A nanobody against prefoldin subunit beta

The starting design was a nanobody of 120 residues, modelled against a stretch of helix and a neighbouring strand of prefoldin subunit beta from a Candidatus Aenigmatarchaeota archaeon. None of these nanobodies was made or assayed, and every structure and effect on binding is a prediction.

Target sequence: MSELENLIGHLQMQNQQLQSLMMQKQTLMMQSKEIEKALEHVELATDDIYRSVGPILIKTSASDVKSQLEEEKEELDIKIKTLESQEKRLKDKLKENQEKIQNMMPAGQGG

Starting nanobody, numbered sequentially rather than by an antibody scheme: DVQLVESGGGLVQAGGSLGLSCAASGTTFSNSVVGWYRQAPGKQREMVATSLAINLASYADSAKGRFTISRDNAKNTVYLQMNSLKPEDTAVYYCNYRSYSGGKLLADYWGQGTQVTVSS

This is the structural model for those sequences.
Amino acid sequence: MSELENLIGHLQMQNQQLQSLMMQKQTLMMQSKEIEKALEHVELATDDIYRSVGPILIKTSASDVKSQLEEEKEELDIKIKTLESQEKRLKDKLKENQEKIQNMMPAGQGG
Amino acid sequence: DVQLVESGGGLVQAGGSLGLSCAASGTTFSNSVVGWYRQAPGKQREMVATSLAINLASYADSAKGRFTISRDNAKNTVYLQMNSLKPEDTAVYYCNYRSYSGGKLLADYWGQGTQVTVSS
């Protein structure tokens, strides 16, 4: 395998890794938004709140639900920040490898 | 352009059960407050049950222990299971959708209602 073929293979693998990271980040961001909206709705509630656990309803308080949701959101937001850092590092590595490949393939050279 | 369509109403004897459903089009129930209200003749419309999020709900005292609200966000549908029905539960039942941002009400939609009649 030539050095150029190895670099192209690495670039393709890094692109696949980047897509996986972006999908993970999107899922966590959606979950964080769902929690944010649940927090907003809990603040608006004027009656008793119940959690559903399968067929069972458990009476709870707005303050307990709020504390639990805030903790869950904080954990998600930390994970999102970690994925954003990993995404940035991988994007920088991709740019570096693309420049290496470009320097091995002068303008007009295919393949 | 939200549309809410209730179904499942009808005539039932006291002590019986009835399941209502409400399907939405033009929006998703995800991240919204959806619920059931009712209005008996000559009375004000009152909250029966409200789904605040998946697995989080609030109930009026009159519904507690007898009625259960649930939602299926994938089907954009909210349900009200009514057990141990009483003549006092006779009313038109309305589905309600509300969305908020920053505590501000952005949308407030109602269905046309479904009649529930409980005979003694």
């Amino acid at each position: 395998m030539s050095e150029l073929e190895n670099l192209i293979g690495h670039l393709q693998m890094q692109n696949q890794q980047l897509q996986s990271l972006m999908m993970q980040k999107q899922t966590l961001m959606m979950q964080s938004k769902e929690i944010e909206k649940a927090l907003e709705h809990v603040e608006l509630a004027t009656d008793d709140i119940y959690r559903s656990v399968g067929p069972i309803l458990i009476k709870t308080s707005a303050s307990d639900v709020k504390s639990q949701l805030e903790e869950e959101k904080e954990e998600l937001d930390i994970k999102i920040k970690t994925l954003e850092s990993q995404e940035k590092r991988l994007k920088d590595k991709l740019k570096e490898n693309q420049e290496k490949i470009q320097n091995m393939m002068p303008a007009g050279q295919g393949g | 352009d939200v549309q809410l369509v209730e179904s499942g109403g009808g005539l039932v004897q006291a002590g019986g059960s009835l399941g209502l459903s409400c399907a939405a089009s033009g929006t998703t129930f995800s991240n919204s407050v959806v619920g059931w209200y009712r209005q008996a003749p000559g009375k004000q419309r009152e909250m029966v049950a409200t789904s605040l999020a998946i697995n989080l709900a609030s109930y009026a005292d009159s519904a507690k222990g007898r009625f259960t609200i649930s939602r299926d966000n994938a089907k954009n549908t909210v349900y009200l299971q009514m057990n141990s029905l009483k003549p006092e539960d006779t009313a038109v039942y309305y589905c309600n959708y509300r969305s908020y941002s920053g505590g501000k009400l952005l949308a407030d939609y109602w269905g046309q209602g479904t009649q529930v009649t409980v005979s003694s």

Along the target's helix, Asn31 and Val33 of CDR1 rested on Lys37 and His41, respectively. In CDR3, Tyr100 lay against the target's Leu44, and the loop made backbone hydrogen bonds to Lys37 and Glu40. CDR2 reached from helix to strand: its Leu52 met the target's His41 and Ile49, while its Asn55 and Ala57 paired, backbone to backbone, with the target's Ser52 and Tyr50. This design was the first template, meaning the best nanobody so far, from which each mutant was made and against which it was judged.

The first mutant combined p.Ala53Met, p.Ser58Asn and p.Tyr59His, and was expected to reduce affinity. In the template, Ala53 grazed the target's Ala38, Ser58 hydrogen-bonded to the backbone of its Asp48, and Tyr59 lay on its Tyr50 and Leu57. The mutant could not be placed with confidence, so its contacts were unknown, and no one substitution could be blamed.

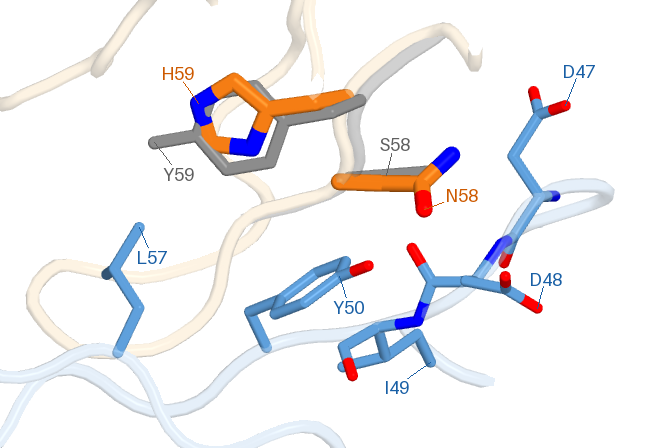
The p.Ser58Asn and p.Tyr59His substitutions on the template's pose near target Asp48, Tyr50 and Leu57, with old side chains gray, new ones orange and target residues blue. Each close-up shows one of several predicted models, with close polar atoms joined by dashes; the text goes by what most predictions agree on, which may be fewer bonds.

Pairing p.Val33Tyr with p.Tyr100Phe was also predicted to reduce affinity. Val33 had touched the target's His41 and Tyr100 its Leu44, but no reliable pose emerged for the mutant. A bulky ring at 33 might have crowded the helix, or the hydroxyl at 100 might have mattered.

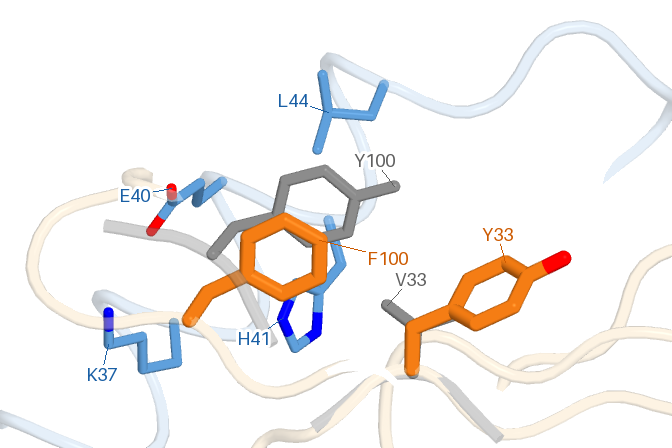
The p.Val33Tyr and p.Tyr100Phe substitutions overlaid on the template's pose, beside target His41 and Leu44.

With p.Leu56Phe alone, affinity was expected to fall. Leu56 had nestled among the target's Ile49, Arg51 and Val65. Phenylalanine is hydrophobic too, but larger and flatter, and the lack of a dependable pose suggested that shape mattered in this spot.

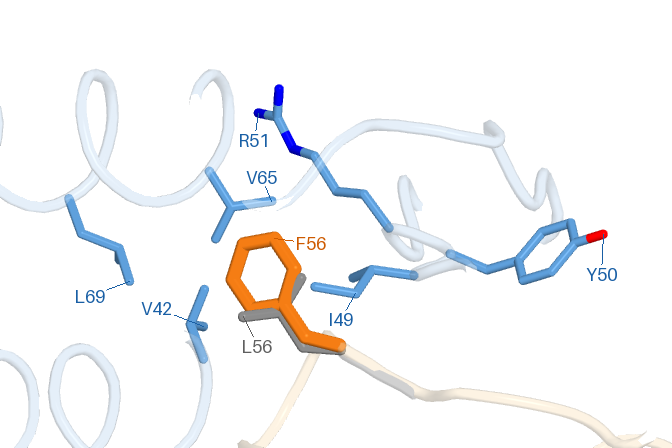
The p.Leu56Phe substitution among target Ile49, Arg51 and Val65.

Next came p.Asn31Lys, which was predicted to reduce affinity. Asn31 had leaned on the target's Lys37, so a lysine could have brought two positive charges together. Repulsion remained an inference, since the mutant's position on the target was uncertain.

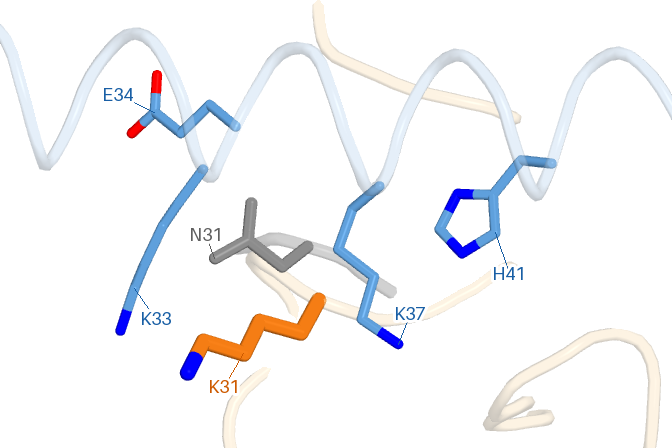
The p.Asn31Lys substitution near target Lys33, Glu34 and Lys37.

The substitution p.Val33Leu was expected to enhance affinity greatly. Both side chains contacted the target's His41, so the gain involved no new partner for this residue. Leucine reaches one carbon farther and probably fitted the imidazole ring more snugly, without the rigid bulk of tyrosine. This mutant became the template.

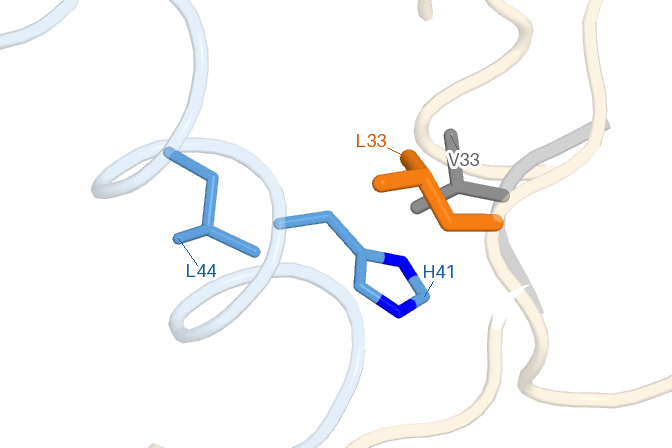
The p.Val33Leu substitution beside target His41 and Leu44.

For p.Ser32Ala, p.Leu56Gly and p.Gly102Ala together, the prediction was a steep loss of affinity. Ser32 had only brushed the target's His41, but Leu56 had sat against its Ile49, Arg51 and Val65, and the Gly102 backbone had bonded to its Glu40. No trustworthy pose was found. Removing the leucine side chain was a plausible cause, though alanine might also have strained the CDR3 turn.

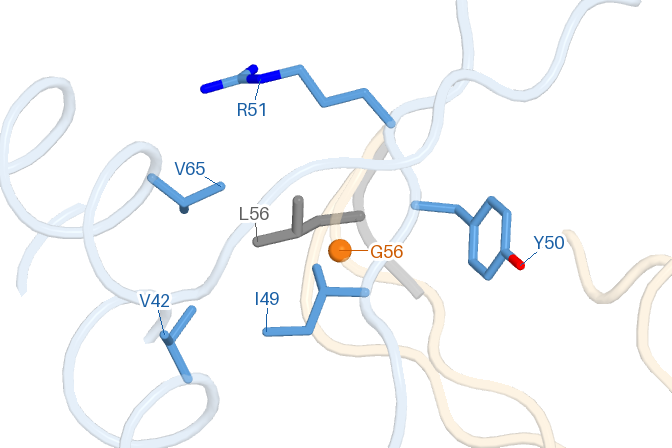
The p.Leu56Gly substitution set on the template's pose, with target Ile49, Arg51 and Val65.

The mutant with p.Asn31Gly and p.Ser32His was expected to leave affinity essentially unchanged. Asn31 had rested on the target's Glu34 and Lys37, whereas glycine only skimmed Lys37 and His41. His32 stayed as marginal as the serine, and the nanobody's Ser101 gained a backbone hydrogen bond to the target's Glu40. Either the asparagine contributed little or the new bond offset its loss. The template was kept.

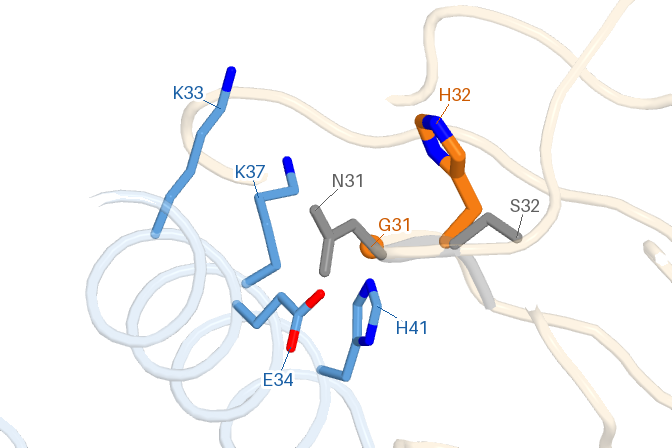
The p.Asn31Gly and p.Ser32His substitutions near target Glu34, Lys37 and His41.

On its own, p.Ser58Thr was predicted to reduce affinity sharply. In this template, Ser58 hydrogen-bonded to the target's backbone at Asp47 and Asp48. Threonine keeps the hydroxyl, yet the mutant had no convincing pose. Its extra methyl group may have lacked room against that loop, or turned the hydroxyl away.

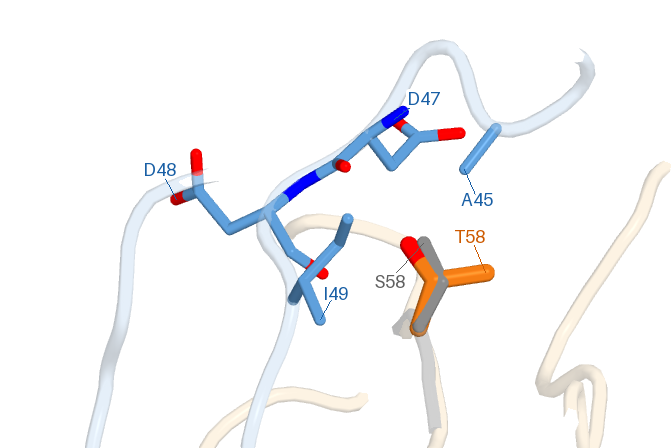
The p.Ser58Thr substitution superposed on the template's pose, by target Asp47 and Asp48.

A large drop in affinity was expected from p.Ser32Gly with p.Tyr100Phe. Ser32 had scarcely met the target's His41, while Tyr100 had covered its Leu44 and made a backbone hydrogen bond to its Lys37. The mutant's pose was unresolved. Phe100 had now appeared in two unfavourable mutants, though never alone, and glycine could also have loosened CDR1.

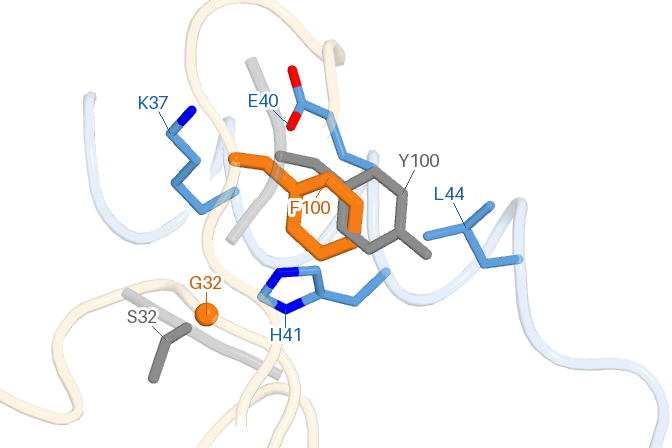
The p.Ser32Gly and p.Tyr100Phe substitutions on the template's pose, near target Lys37, His41 and Leu44.

Combining p.Ala53Val and p.Ser58Asn was predicted to reduce affinity substantially, and gave no credible pose. Ala53 had been in light contact with the target's Ala38, and Ser58 bonded to its loop backbone. As with threonine, a larger residue at 58 could have disturbed those bonds, but the valine might have contributed as well.

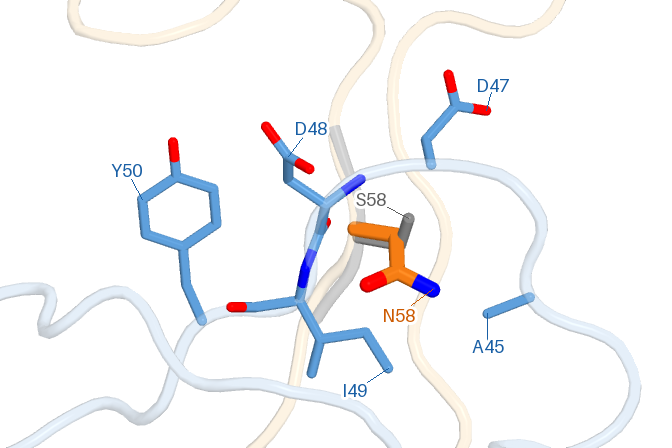
The p.Ser58Asn substitution laid over the template's pose, next to target Asp47 and Asp48.

Affinity was expected to fall a long way with p.Tyr100Trp. Tyrosine had lain on the target's Leu44, with a backbone hydrogen bond to Lys37, and the tryptophan mutant could not be reliably positioned. The broader indole may have displaced CDR3 from the helix. Together with the phenylalanine mutants, this suggested that an aromatic ring alone was not enough.

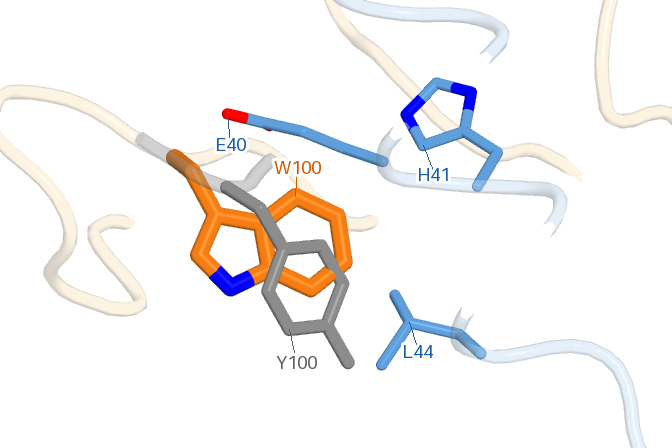
The p.Tyr100Trp substitution on the template's pose, with target Glu40, His41 and Leu44.

The mutant p.Lys104Arg was predicted to make no appreciable difference to affinity. Neither side chain kept any lasting contact with the target, and the charge was conserved, which probably explained the indifference. Lysine stayed in the template.

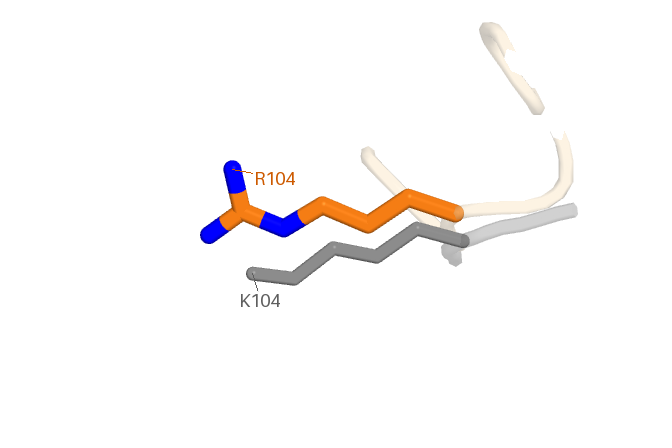
The p.Lys104Arg substitution, with no target residue near enough to draw.

Together, p.Ser30Arg, p.Ala53His and p.Tyr59Phe were expected to enhance affinity. Ser30 had made no sustained contact, whereas Arg30 lay against the target's Met30 and Glu34 and formed a salt bridge with the latter. His53 settled on the target's Glu34 and Ala38, where alanine had only grazed Ala38. Phe59 preserved the tyrosine's contacts with the target's Tyr50 and Leu57 and its backbone bond to Asp48, and the nanobody's Thr68 now also met Leu57. The new contacts around the acidic Glu34 offered a likely explanation, although no substitution was isolated. All three entered the template.

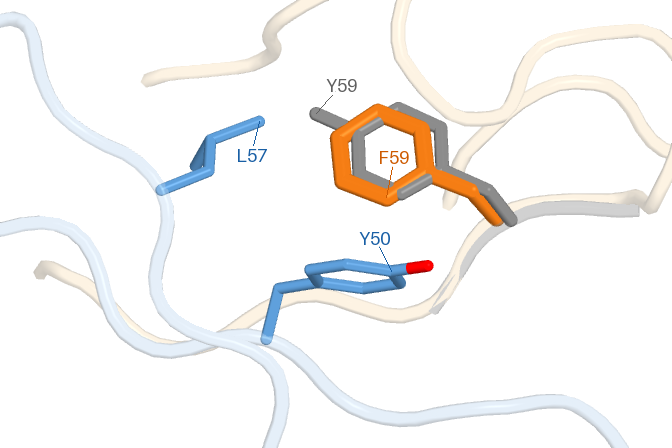
The p.Tyr59Phe substitution against target Tyr50 and Leu57.

Adding p.Ser32Ala and p.Ser101Asp was predicted to enhance affinity further. Ala32, like serine, hardly touched the target's His41. Ser101 had only brushed the target's Lys37 and Glu40, but Asp101 formed a salt bridge with Lys37, at the price of lying near the like-charged Glu40. The attraction may have outweighed the repulsion, though the alanine's share could not be separated. Both were carried forward.

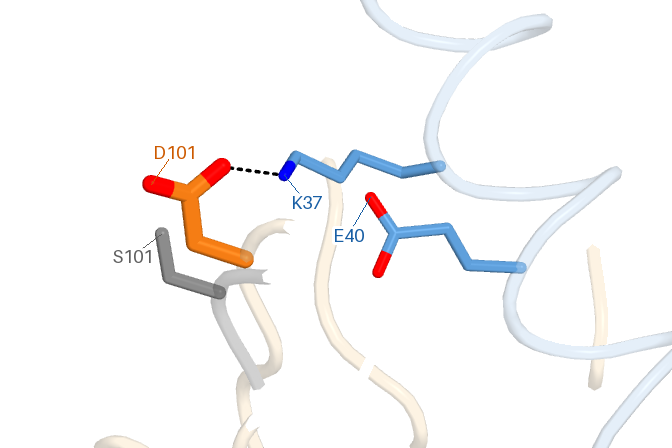
The p.Ser101Asp substitution beside target Lys37 and Glu40.

The exchange p.Leu52Ile was expected to reduce affinity. Leu52 had contacted the target's His41, Val42, Ala45 and Ile49, and made a backbone hydrogen bond to His41. Isoleucine still touched His41 and Ile49 but lost the rest, including that bond. Branching closer to the backbone probably kept it from filling the space between helix and strand.

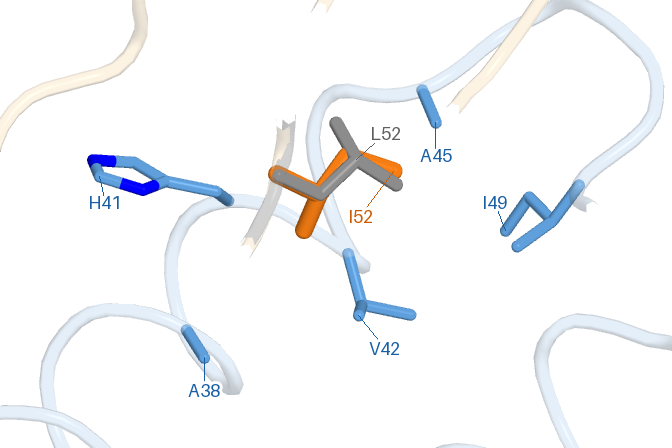
The p.Leu52Ile substitution among target His41, Val42, Ala45 and Ile49.

For p.His53Val, a marked reduction in affinity was predicted. His53 had rested on the target's Glu34 and Ala38, and without it no firm pose was obtained. Since the smaller alanine had been tolerated, lost contact was perhaps only part of the cause. Valine's branched shape may have been awkward here, in keeping with the earlier Val53 mutant.

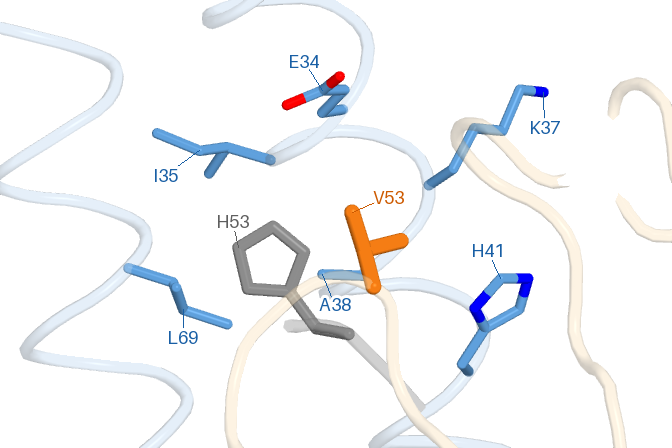
The p.His53Val substitution placed on the template's pose, near target Glu34 and Ala38.

The mutant p.Leu33Phe was expected to reduce affinity severely. Leucine had sat against the target's His41, but the phenylalanine mutant had no well-defined pose. Taken with the tyrosine mutant, this pointed to a space that accommodated leucine but was too tight for an aromatic ring.

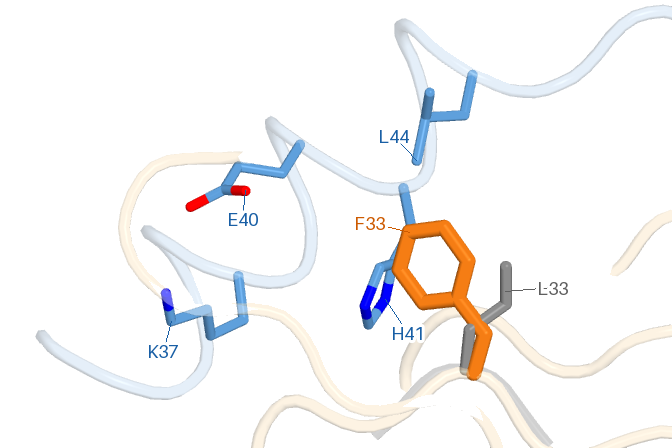
The p.Leu33Phe substitution overlaid on the template's pose, by target His41 and Leu44.

With p.Leu33Val, p.Ile54Leu and p.Asp101Ser, affinity was predicted to drop greatly. Leu33 had met the target's His41 and Asp101 had paired with its Lys37, while Ile54 had no persistent contact. The pose was again uncertain. Undoing two substitutions from favourable mutants plausibly accounted for the loss, leaving the effect of Leu54 unknown.

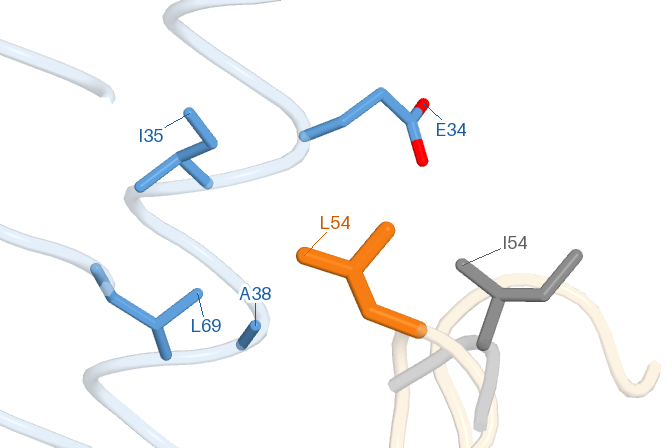
The p.Ile54Leu substitution with target Glu34, Ile35, Ala38 and Leu69.

The best design overall therefore carried p.Ser30Arg, p.Ser32Ala, p.Val33Leu, p.Ala53His, p.Tyr59Phe and p.Ser101Asp. It was expected to enhance affinity greatly over the starting nanobody, although its modelled interface was only moderately certain.

Final nanobody: DVQLVESGGGLVQAGGSLGLSCAASGTTFRNALVGWYRQAPGKQREMVATSLHINLASFADSAKGRFTISRDNAKNTVYLQMNSLKPEDTAVYYCNYRSYDGGKLLADYWGQGTQVTVSS

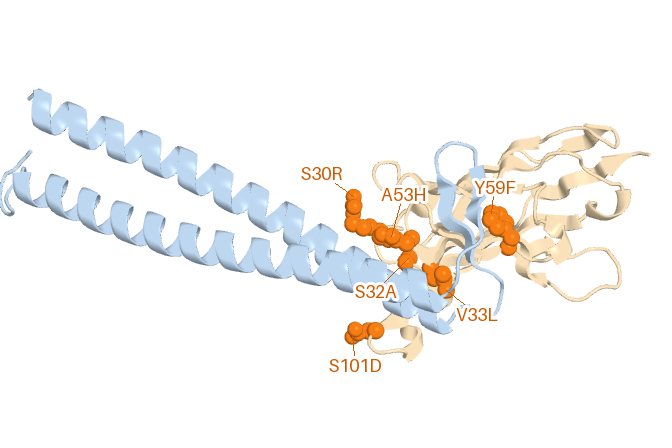
The whole final complex, with the target pale blue, the nanobody pale orange and the side chains that differ from the start as orange spheres.

Against this target, the predictions favoured closely fitted side chains in the centre of the interface and complementary charges beside them. They preferred leucine at nanobody positions 33 and 52, around the target's His41, and at 56, against its Ile49, Arg51 and Val65. They also favoured a small serine at 58 for the target's loop backbone and tyrosine at 100 over its Leu44. Either phenylalanine or tyrosine served at 59, beside the backbone pairing of CDR2 with the target's strand. Along the helix, the best design set Arg30 and His53 against the target's Glu34 and Asp101 against its Lys37, though each arrived with other substitutions, and it kept Gly102 and Gly103 bonded to the target's Glu40. The predictions argued against aromatic rings at 33 or 56, tryptophan at 100, lysine at 31, and side chains that branch near the backbone at 52, 53 or 58.